Reading a nanobody interface with a surface-adhesin E family protein

The target is a protein of the surface-adhesin E family from Pseudomonadota, and the sequence used may be just one domain of it. The site combines strands and loops, with aromatic side chains lying among charged ones.

Target sequence: MLRHVAIACVSLLCAGAAWSDEWFTVHGYPNQPEDDLVEVNPTAVDMSGQQVVSLRVSRKNVRTSFQGHRYRSYFGTAVIDCTARRGWYLANRYYRQPMWGGPVTAEESFRPGEAPVAFKDMPGDAARKIVQAACSRKARS

The binder is a nanobody of 115 residues, with three variable loops (CDR1, CDR2 and CDR3) on a framework.

Starting sequence: QVQLVESGGALVQPGGSLRLSCAASGFTSSILVMRWYRQAPGKEREWVAGMLTASGRTSYEDSVKGRFTISRDDARNTVYLQMNSLKPEDTAVYYCNVESERDYWGQGTQVTVSS

A model of the two together, with the target as the first chain:
Amino acid sequence: MLRHVAIACVSLLCAGAAWSDEWFTVHGYPNQPEDDLVEVNPTAVDMSGQQVVSLRVSRKNVRTSFQGHRYRSYFGTAVIDCTARRGWYLANRYYRQPMWGGPVTAEESFRPGEAPVAFKDMPGDAARKIVQAACSRKARS
Amino acid sequence: QVQLVESGGALVQPGGSLRLSCAASGFTSSILVMRWYRQAPGKEREWVAGMLTASGRTSYEDSVKGRFTISRDDARNTVYLQMNSLKPEDTAVYYCNVESERDYWGQGTQVTVSS
């Protein structure tokens, strides 16, 4: 019985179907690699009530990072303040190609509260949807 | 009533200098990022310079690095762009952008570099 033989249940289910590496699309379409795409993975480790999410972003046009690195896509992590309903970048890894292709060409890190999660020249409200996705999971605690 | 009031745009000769100002008022939330953008006729708006207000970290687009300086007067919530060694390629409408609980934009100020 795997219920109180949780060892086998945990190892089998955690290795396969139960992995929570899901990406939720908040802007764009994953099958259109030349267009803007924003996805969030709310797999935060919440030890103190802080929500930390992973983001992956692919931009239609070349963009410039805070420190001047040109990019088409990045992976990021961000802390989400559910009271203020704001996201703050912690770290970004940038790519010259869309859809995270090729090598990482630059990295930037930030302190919480200095670099807001926002998407210039993108219609819609992906930043708000990221906050909603993170904060809805926390509220279900 | 958030207001961003830009000033300082003018006609100058190549090699000249200008200082642009952007006075920010009416904010009830902290100002987090201050930026300058520019748009030349027929071109996309491009980022020029930025400042993270909490840390004071600044950054610049490559073509202006060493010639332009973004700075802030903390007492007045005013951001400046000091532009030196101006070139005809710097001709554009310059926009202030301020991020607080959302993005705010000024209406722009015209800089023309021409002999």
């Amino acid at each position: 019985m795997l219920r109180h033989v949780a060892i086998a249940c945990v190892s089998l289910l955690c290795a396969g179907a139960a992995w929570s590496d899901e990406w939720f699309t908040v802007h764009g379409y994953p099958n259109q690699p030349e267009d803007d795409l924003v996805e969030v993975n709310p797999t935060a480790v919440d030890m103190s009530g802080q929500q930390v999410v992973s983001l992956r972003v692919s931009r239609k046009n070349v963009r410039t990072s805070f420190q001047g690195h040109r990019y088409r896509s990045y992976f990021g992590t961000a802390v989400i303040d559910c009271t203020a309903r704001r996201g703050w970048y912690l770290a970004n890894r940038y790519y010259r190609q869309p859809m995270w292709g090729g090598p990482v060409t630059a990295e930037e890190s930030f302190r919480p509260g200095e670099a807001p999660v926002a998407f210039k020249d993108m219609p819609g409200d992906a930043a708000r949807k990221i906050v909603q996705a993170a904060c809805s999971r926390k509220a279900r605690s | 009533q958030v207001q961003l009031v830009e000033s300082g745009g003018a006609l100058v000769q190549p090699g000249g200098s200008l200082r642009l100002s952007c006075a920010a008022s009416g904010f009830t939330s902290s100002i987090l990022v201050m930026r300058w953008y520019r748009q030349a006729p027929g071109k996309e708006r491009e980022w020029v310079a930025g400042m993270l207000t909490a840390s004071g970290r600044t950054s610049y687009e490559d073509s202006v690095k060493g010639r332009f300086t973004i700075s802030r007067d903390d007492a007045r919530n005013t951001v400046y762009l000091q532009m030196n060694s101006l070139k005809p390629e710097d001709t554009a409408v310059y926009y202030c952008n301020v991020e607080s609980e959302r993005d705010y934009w000024g209406q722009g100020t015209q800089v023309t570099v021409s002999s």

Numbering runs sequentially along each chain and follows no antibody scheme. All structures and binding effects here are computed estimates that only experiments could confirm.

At the start, the binder's CDR2 lies against target Phe66, Phe110 and Glu114. CDR1 rests on target Trp88 and Pro116, while acidic side chains in CDR3 pair with target Arg86 and Lys120. Every mutation below is in the binder, and each round is compared with the best design so far.

What happens when p.Glu101Asp shortens an acidic side chain in CDR3? The modelled interface improves. Glu101 only grazes target Arg86, and Asp101 has no stable contact, so the position itself does not explain the gain. Elsewhere, binder Leu32 settles against target Pro116, perhaps through a small adjustment of the loops. Asp101 is carried forward.

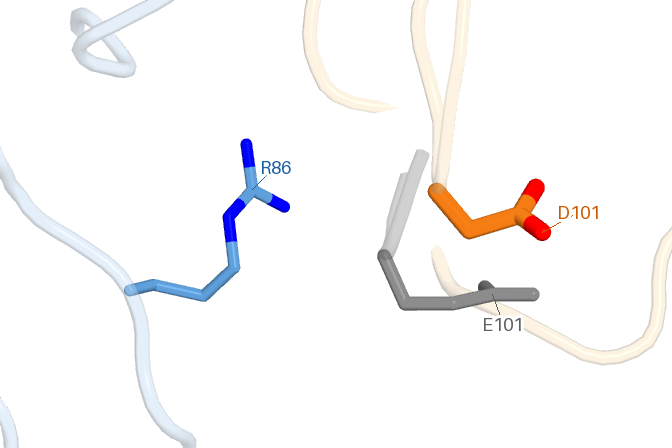
The p.Glu101Asp mutation near target Arg86, with the old side chain gray, the new one orange and target residues blue. Each close-up shows one of several predicted models, with close polar atoms joined by dashes; the text goes by what most predictions agree on, which may be fewer bonds.

How does p.Glu99Ile fare in the same loop? The modelled interface deteriorates sharply, and the binder can no longer be placed with confidence. Glu99 forms a salt bridge with target Lys120, which the hydrocarbon side chain of isoleucine cannot do. Leaving that charge without this partner is a plausible cause. Glu99 stays.

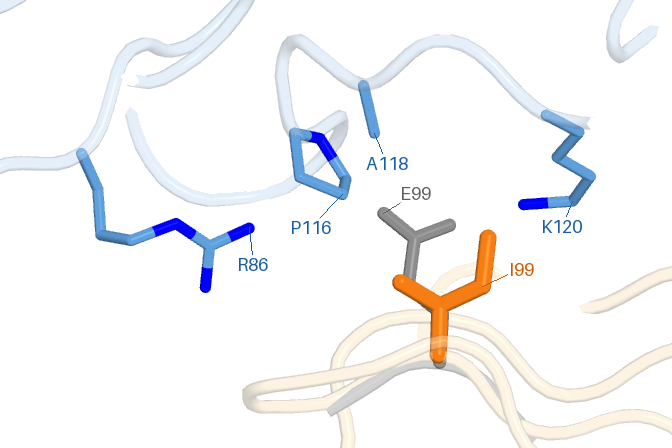
The p.Glu99Ile variant laid onto the earlier pose, with target Arg86, Pro116, Ala118 and Lys120.

What comes of pairing p.Ser100Ile with p.Arg102Gly in CDR3? The modelled interface improves greatly. Position 100 keeps its backbone hydrogen bond to target Arg86, and position 102 has no lasting contact before or after. The changes lie elsewhere: binder Leu32 gains packing on target Arg86, binder Leu52 on target Ala115, and binder Asn97 hydrogen-bonds to target Lys120. Binder Ala54 leaves target Glu114, and Glu99 loses its salt bridge, so that bridge is evidently dispensable here. The pair may reshape the loop or remove an unwelcome positive charge, but neither mutation can be credited alone. Both are kept.

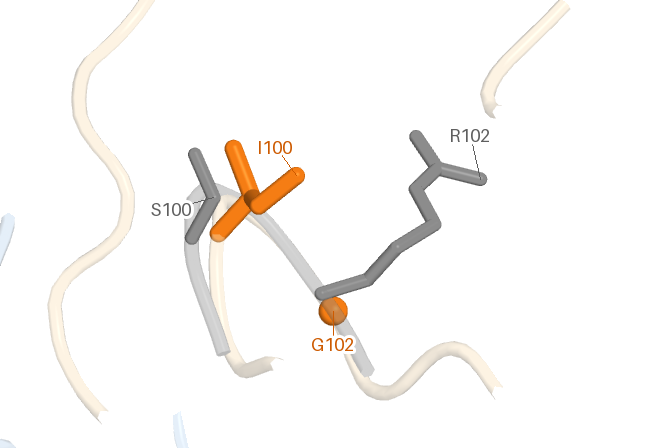
The p.Ser100Ile and p.Arg102Gly mutations, with no target residue close enough to be drawn.

What does p.Leu52Tyr do in CDR2? It makes the modelled interface deteriorate severely. Leu52 packs among target Phe66, Phe110, Glu114 and Ala115. Tyrosine keeps most of this and adds a hydrogen bond to target Gln67, but the pose shifts. Binder Leu32 leaves target Arg86 and Trp88, binder Val33 leaves target Pro116, and binder Arg57 approaches the like charge of target Arg111. The ring seems to fit less well than leucine, with costs across the interface.

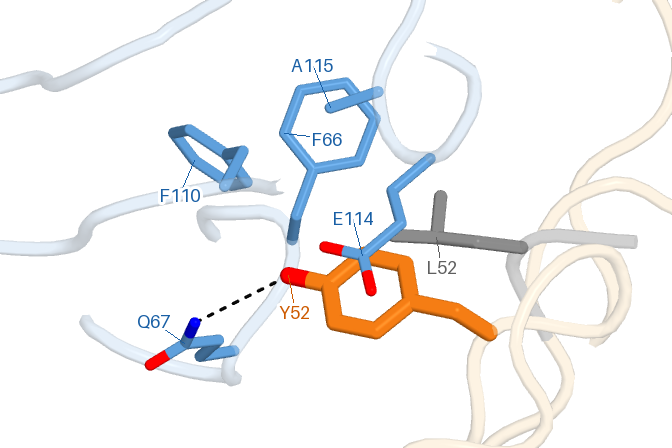
The p.Leu52Tyr mutation among target Phe66, Gln67, Phe110, Glu114 and Ala115.

Where do p.Ser55Ile and p.Thr58Ser in CDR2, together with p.Asp101Gly in CDR3, take the design? The modelled interface deteriorates steeply, leaving no reliable pose. Ser55 hydrogen-bonds to target Glu114, whereas Thr58 and Asp101 merely brush target Phe66 and Arg86, respectively. Losing the serine hydroxyl is the obvious suspect, though a glycine beside Gly102 could also loosen CDR3.

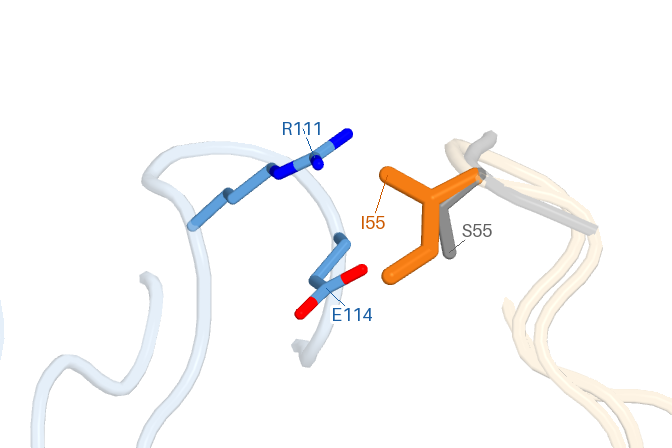
The p.Ser55Ile mutation laid onto the earlier pose, with target Arg111 and Glu114.

And if CDR2 receives p.Gly50Ala and p.Ser59Asn? The modelled interface deteriorates. Asn59 preserves the serine's hydrogen bond to the backbone of target Phe66 and extends its packing to target Gln67, while Ala50 loses the glycine's faint touch on Phe66. These contacts do little to explain the decline, and the pair is dropped.

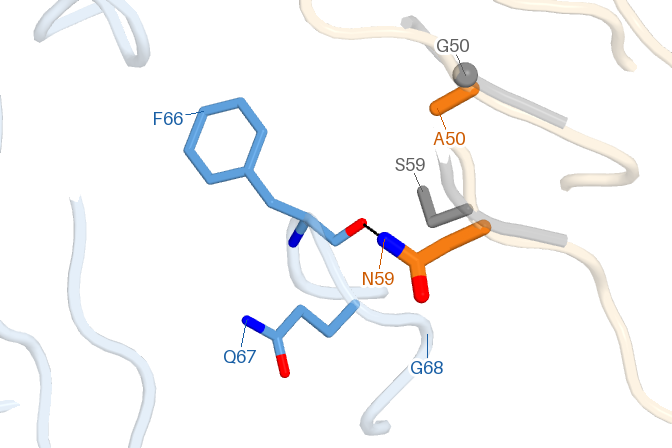
The p.Ser59Asn and p.Gly50Ala mutations beside target Phe66, Gln67 and Gly68.

What follows from p.Leu32Pro in CDR1 with p.Gly50Tyr in CDR2? A large deterioration of the modelled interface follows, and the placement becomes uncertain. Leu32 spreads over target Arg86, Trp88 and Pro116. Proline has less reach and constrains the backbone, while tyrosine puts a large ring where glycine has no side chain, next to target Phe66. Either could be responsible.

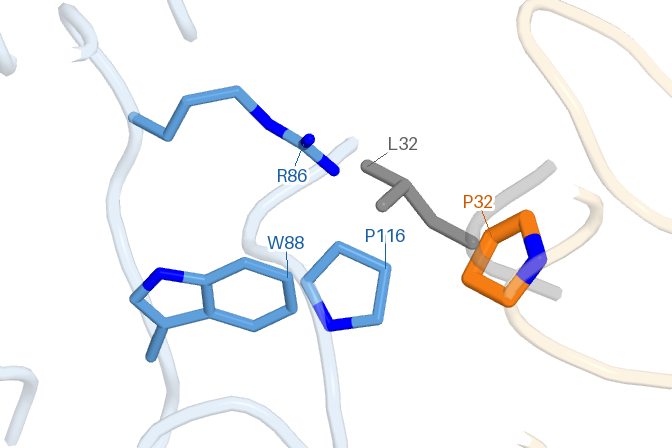
The p.Leu32Pro mutation with target Arg86, Trp88 and Pro116.

How does CDR2 respond to p.Gly50Ser, p.Leu52Arg and p.Ser55Thr? The modelled interface deteriorates heavily, and no trustworthy pose emerges. Arginine brings a charge to the leucine's place against target Phe66 and Phe110. Threonine keeps a hydroxyl that might serve target Glu114 but adds a branch, and serine adds bulk at position 50. Crowding and disturbed nonpolar packing may both contribute.

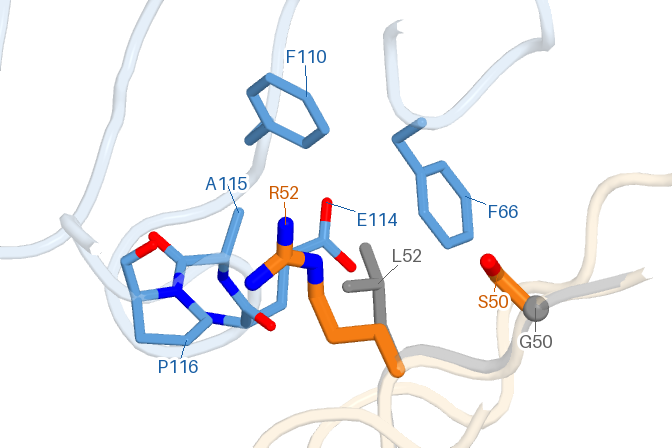
The p.Leu52Arg and p.Gly50Ser mutations laid onto the earlier pose, with target Phe66, Phe110 and Glu114.

What about p.Leu32Lys, p.Leu52Met and p.Glu99Gln, one in each loop? Here the modelled interface deteriorates drastically, with no dependable placement. Lysine would bring a positive charge near target Arg86, and methionine trades leucine's compact branch for a flexible chain against target Phe66 and Phe110. Glu99 now only skims target Arg86, Pro116 and Ala118, although its charge could still matter near this basic patch. The effects cannot be separated.

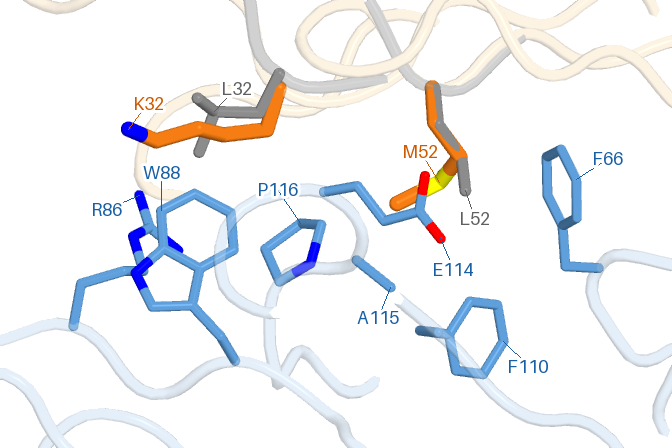
The p.Leu52Met and p.Leu32Lys mutations laid onto the earlier pose, with target Phe66, Arg86, Trp88 and Phe110.

Suppose p.Gly50Met and p.Leu52Val redistribute the bulk within CDR2: what then? The modelled interface deteriorates by a wide margin, and the pose is left in doubt. Valine is nonpolar but shorter than leucine, and may fall short of target Phe66 and Phe110. Methionine at position 50 evidently does not compensate, and may itself crowd Phe66.

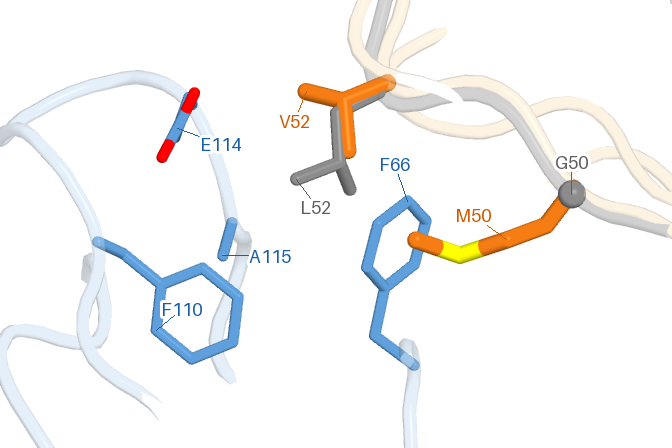
The p.Leu52Val and p.Gly50Met mutations laid onto the earlier pose, with target Phe66, Phe110, Glu114 and Ala115.

How do p.Glu99Ile, p.Ile100Ala and p.Asp103Glu play out in CDR3? Together they make the modelled interface deteriorate sharply, without a convincing pose. Asp103 forms a salt bridge with target Lys120, and glutamate holds the same charge farther out. Ile100 bonds to target Arg86 through its backbone, which alanine could also do in principle. Isoleucine at 99 has already fared badly alone, so this says little about the other two mutations.

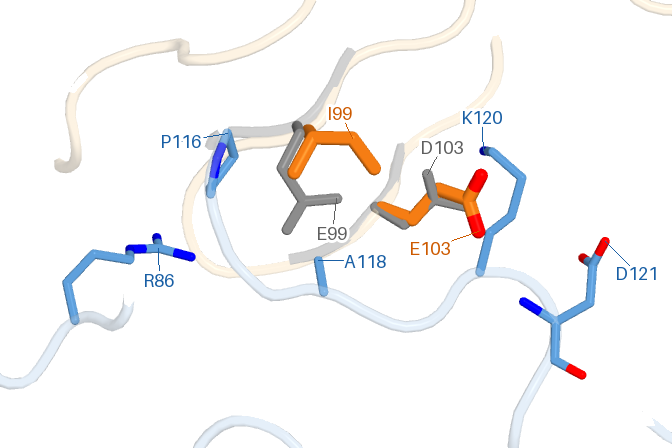
The p.Asp103Glu and p.Glu99Ile mutations laid onto the earlier pose, with target Arg86, Lys120 and Asp121.

What is the effect of p.Arg57Gln with p.Ser59Asp in CDR2? The modelled interface deteriorates badly, and the binder finds no credible position. Arg57 packs on target Phe66, hydrogen-bonds to the backbone of target Ser109 and forms a salt bridge with target Glu114. Glutamine cannot supply that bridge, and aspartate puts a negative charge where Ser59 meets the backbone of Phe66. A more negative CDR2 probably suits this patch poorly.

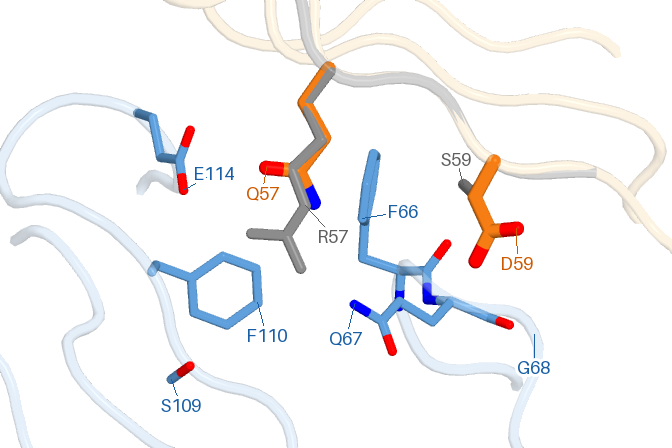
The p.Arg57Gln and p.Ser59Asp mutations laid onto the earlier pose, with target Phe66, Ser109 and Glu114.

What does p.Gly50Asn do by itself? The modelled interface deteriorates. Asn50 turns the glycine's faint contact into a hydrogen bond to the backbone of target Phe66, and binder Ala54 regains target Glu114. However, binder Leu52 loses target Ala115, and binder Asn97 loses its bond to target Lys120. Every variant with a side chain at position 50 has fared worse, which suggests that the space or backbone freedom of glycine is worth more than an added bond.

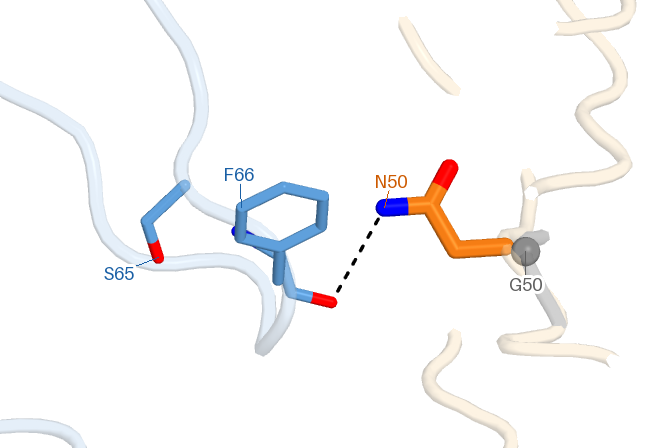
The p.Gly50Asn mutation beside target Ser65 and Phe66.

Where does the combination of p.Leu32His, p.Leu52Ser and p.Asp103Glu lead? It leads to a severe deterioration of the modelled interface and an unresolved pose. Both leucines give way to more polar residues, one against target Trp88 and Pro116, the other against target Phe66 and Phe110. Lost nonpolar packing is a likely cause, though the longer acid facing target Lys120 may contribute.

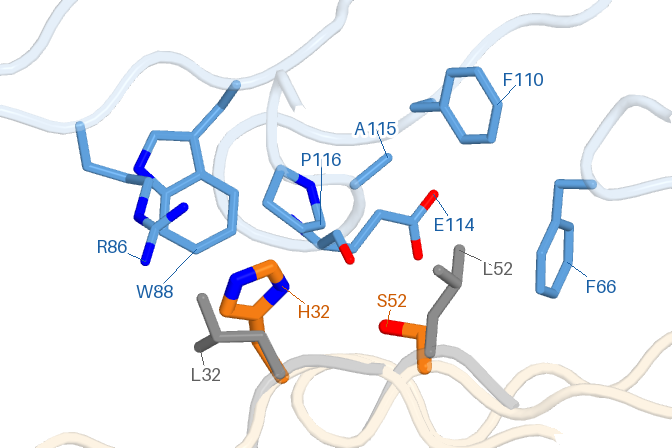
The p.Leu32His and p.Leu52Ser mutations laid onto the earlier pose, with target Phe66, Trp88, Phe110 and Pro116.

What happens when p.Leu32Tyr and p.Arg35Phe put aromatic rings into CDR1? The modelled interface deteriorates. Tyr32 keeps the leucine's partners. Phe35 removes Arg35's like-charge approach to target Lys120, but also its packing there, and hardly reaches target Phe66. CDR3 gains hydrogen bonds to the backbone of target Phe119 and Asp121, while binder Leu52, Ser55 and Asp103 lose packing on target Ala115, Glu114 and Lys120, respectively. Relieving an apparent repulsion does not guarantee a net gain.

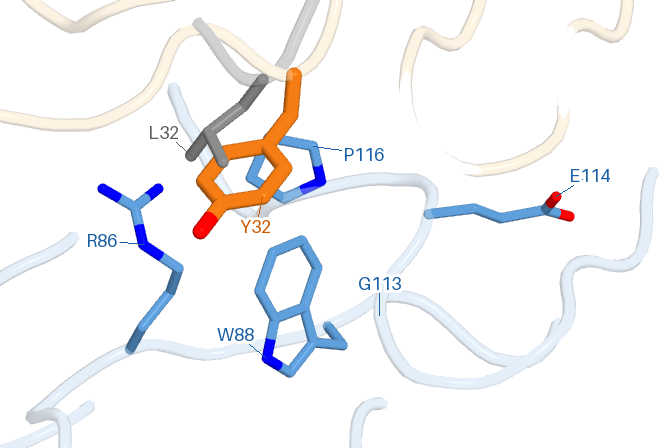
The p.Leu32Tyr mutation with target Arg86, Trp88 and Pro116.

How does the design fare with p.Met34Val in CDR1, p.Thr53Val in CDR2 and p.Asp101Trp in CDR3? The modelled interface improves. Positions 34 and 53 have no stable target contact before or after. Where Asp101 only brushes target Arg86, Trp101 packs on target Val38, Arg59, Asp121, Met122 and Pro123, and its backbone hydrogen-bonds to target Arg59 and Arg63. A broad indole ring suits such a mixture of nonpolar groups and the hydrocarbon stems of charged residues.

The pose shifts as well. Binder Leu32 trades target Arg86 and Trp88 for Ala118, and binder Val33 leaves target Pro116. Binder Ser29 now hydrogen-bonds to target Asp121, and binder Arg35 to the backbone of target Thr64. Tryptophan is the likeliest contributor, but the valines may help shape the loops, and no variant separates them. All three are carried forward.

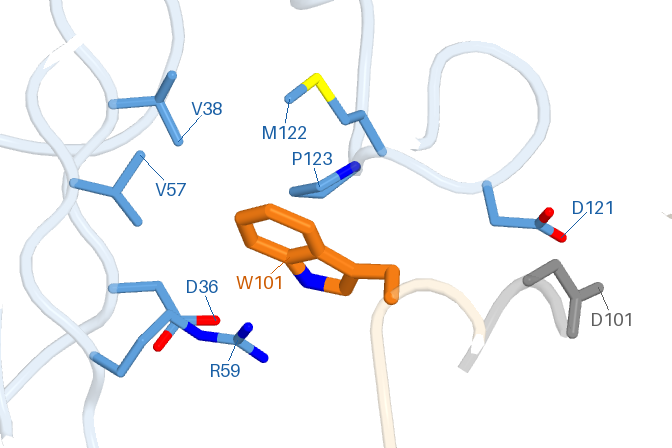
The p.Asp101Trp mutation, with the old binder laid onto the new pose, among target Val38, Arg59, Asp121, Met122 and Pro123.

What does p.Ser59Ile do to this new best design so far? The modelled interface deteriorates greatly, and confidence in the pose is lost. Ser59 hydrogen-bonds to the backbone of target Phe66 and packs on Phe66 and Gln67. Isoleucine is bulkier and has no hydroxyl. Since the variants with asparagine or aspartate here also fared worse, small size may matter as well as polarity.

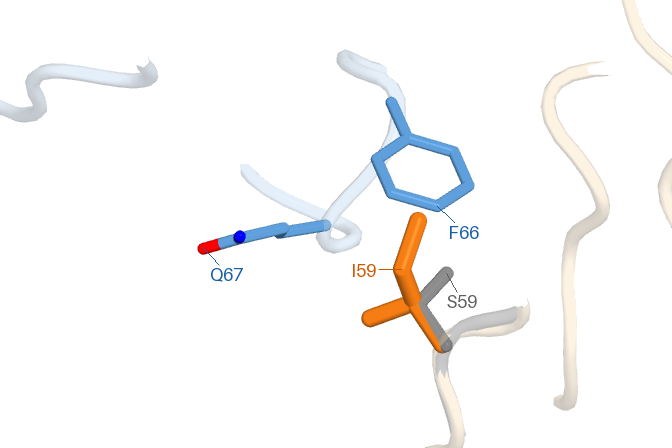
The p.Ser59Ile variant laid onto the earlier pose, with target Phe66 and Gln67.

And what does p.Arg35Asn bring to CDR1? The modelled interface deteriorates. Arg35 reaches the backbone of target Thr64, whereas the shorter asparagine makes no lasting contact. Binder Trp101 gains packing on target Val57, but apparently not enough to compensate. Arginine's reach seems useful, and it stays.

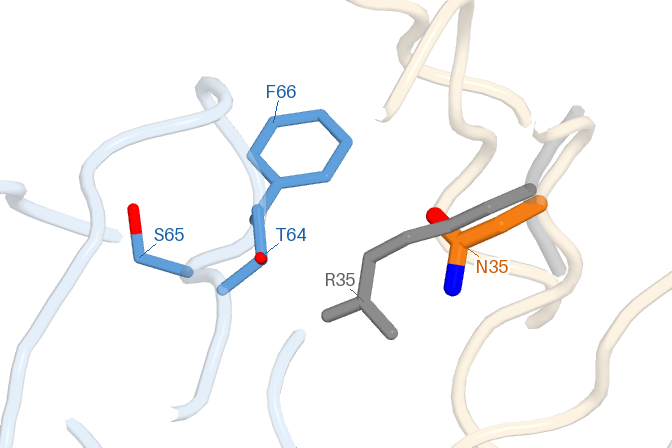
The p.Arg35Asn mutation near target Thr64, Ser65 and Phe66.

The best design overall carries p.Met34Val, p.Thr53Val, p.Ser100Ile, p.Glu101Trp and p.Arg102Gly relative to the start. Its modelled interface is greatly improved and is predicted with confidence.

Final sequence: QVQLVESGGALVQPGGSLRLSCAASGFTSSILVVRWYRQAPGKEREWVAGMLVASGRTSYEDSVKGRFTISRDDARNTVYLQMNSLKPEDTAVYYCNVEIWGDYWGQGTQVTVSS

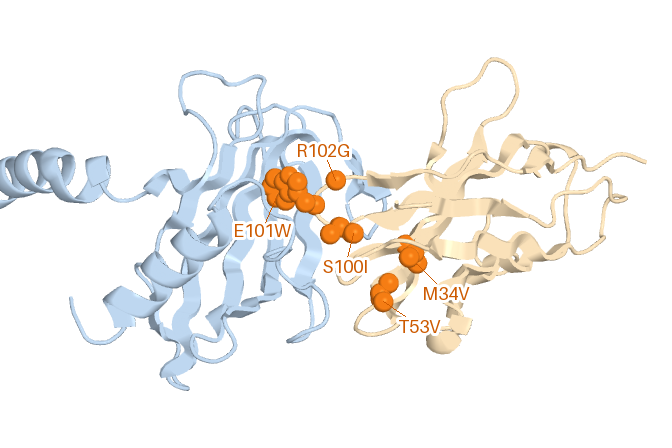
The whole final complex, with the target pale blue, the binder pale orange and side chains that differ from the start as orange spheres.

So what does this target want from a binder? Around target Phe66, Phe110 and Glu114, the predictions favor the original CDR2 contacts: a compact, nonpolar Leu52, small hydroxyl side chains at 55 and 59, a long, positive Arg57, and glycine at 50. Framework Tyr37 and Trp47, along with Arg35, engage target Thr64 nearby, and Leu32 covers target Pro116 and Ala118. In CDR3, they favor the design with a large aromatic at 101 against target Val38, Met122 and Pro123, Ile100 against target Asp121, and acids at 99 and 103, which in the final pose pair with target Arg63.

The predictions weigh against adding a side chain at 50, replacing either leucine, enlarging Ser59, shortening Arg35 or removing the charge at 99, although several of these were tested only in combination. They also discourage chasing a new hydrogen bond at the expense of existing packing.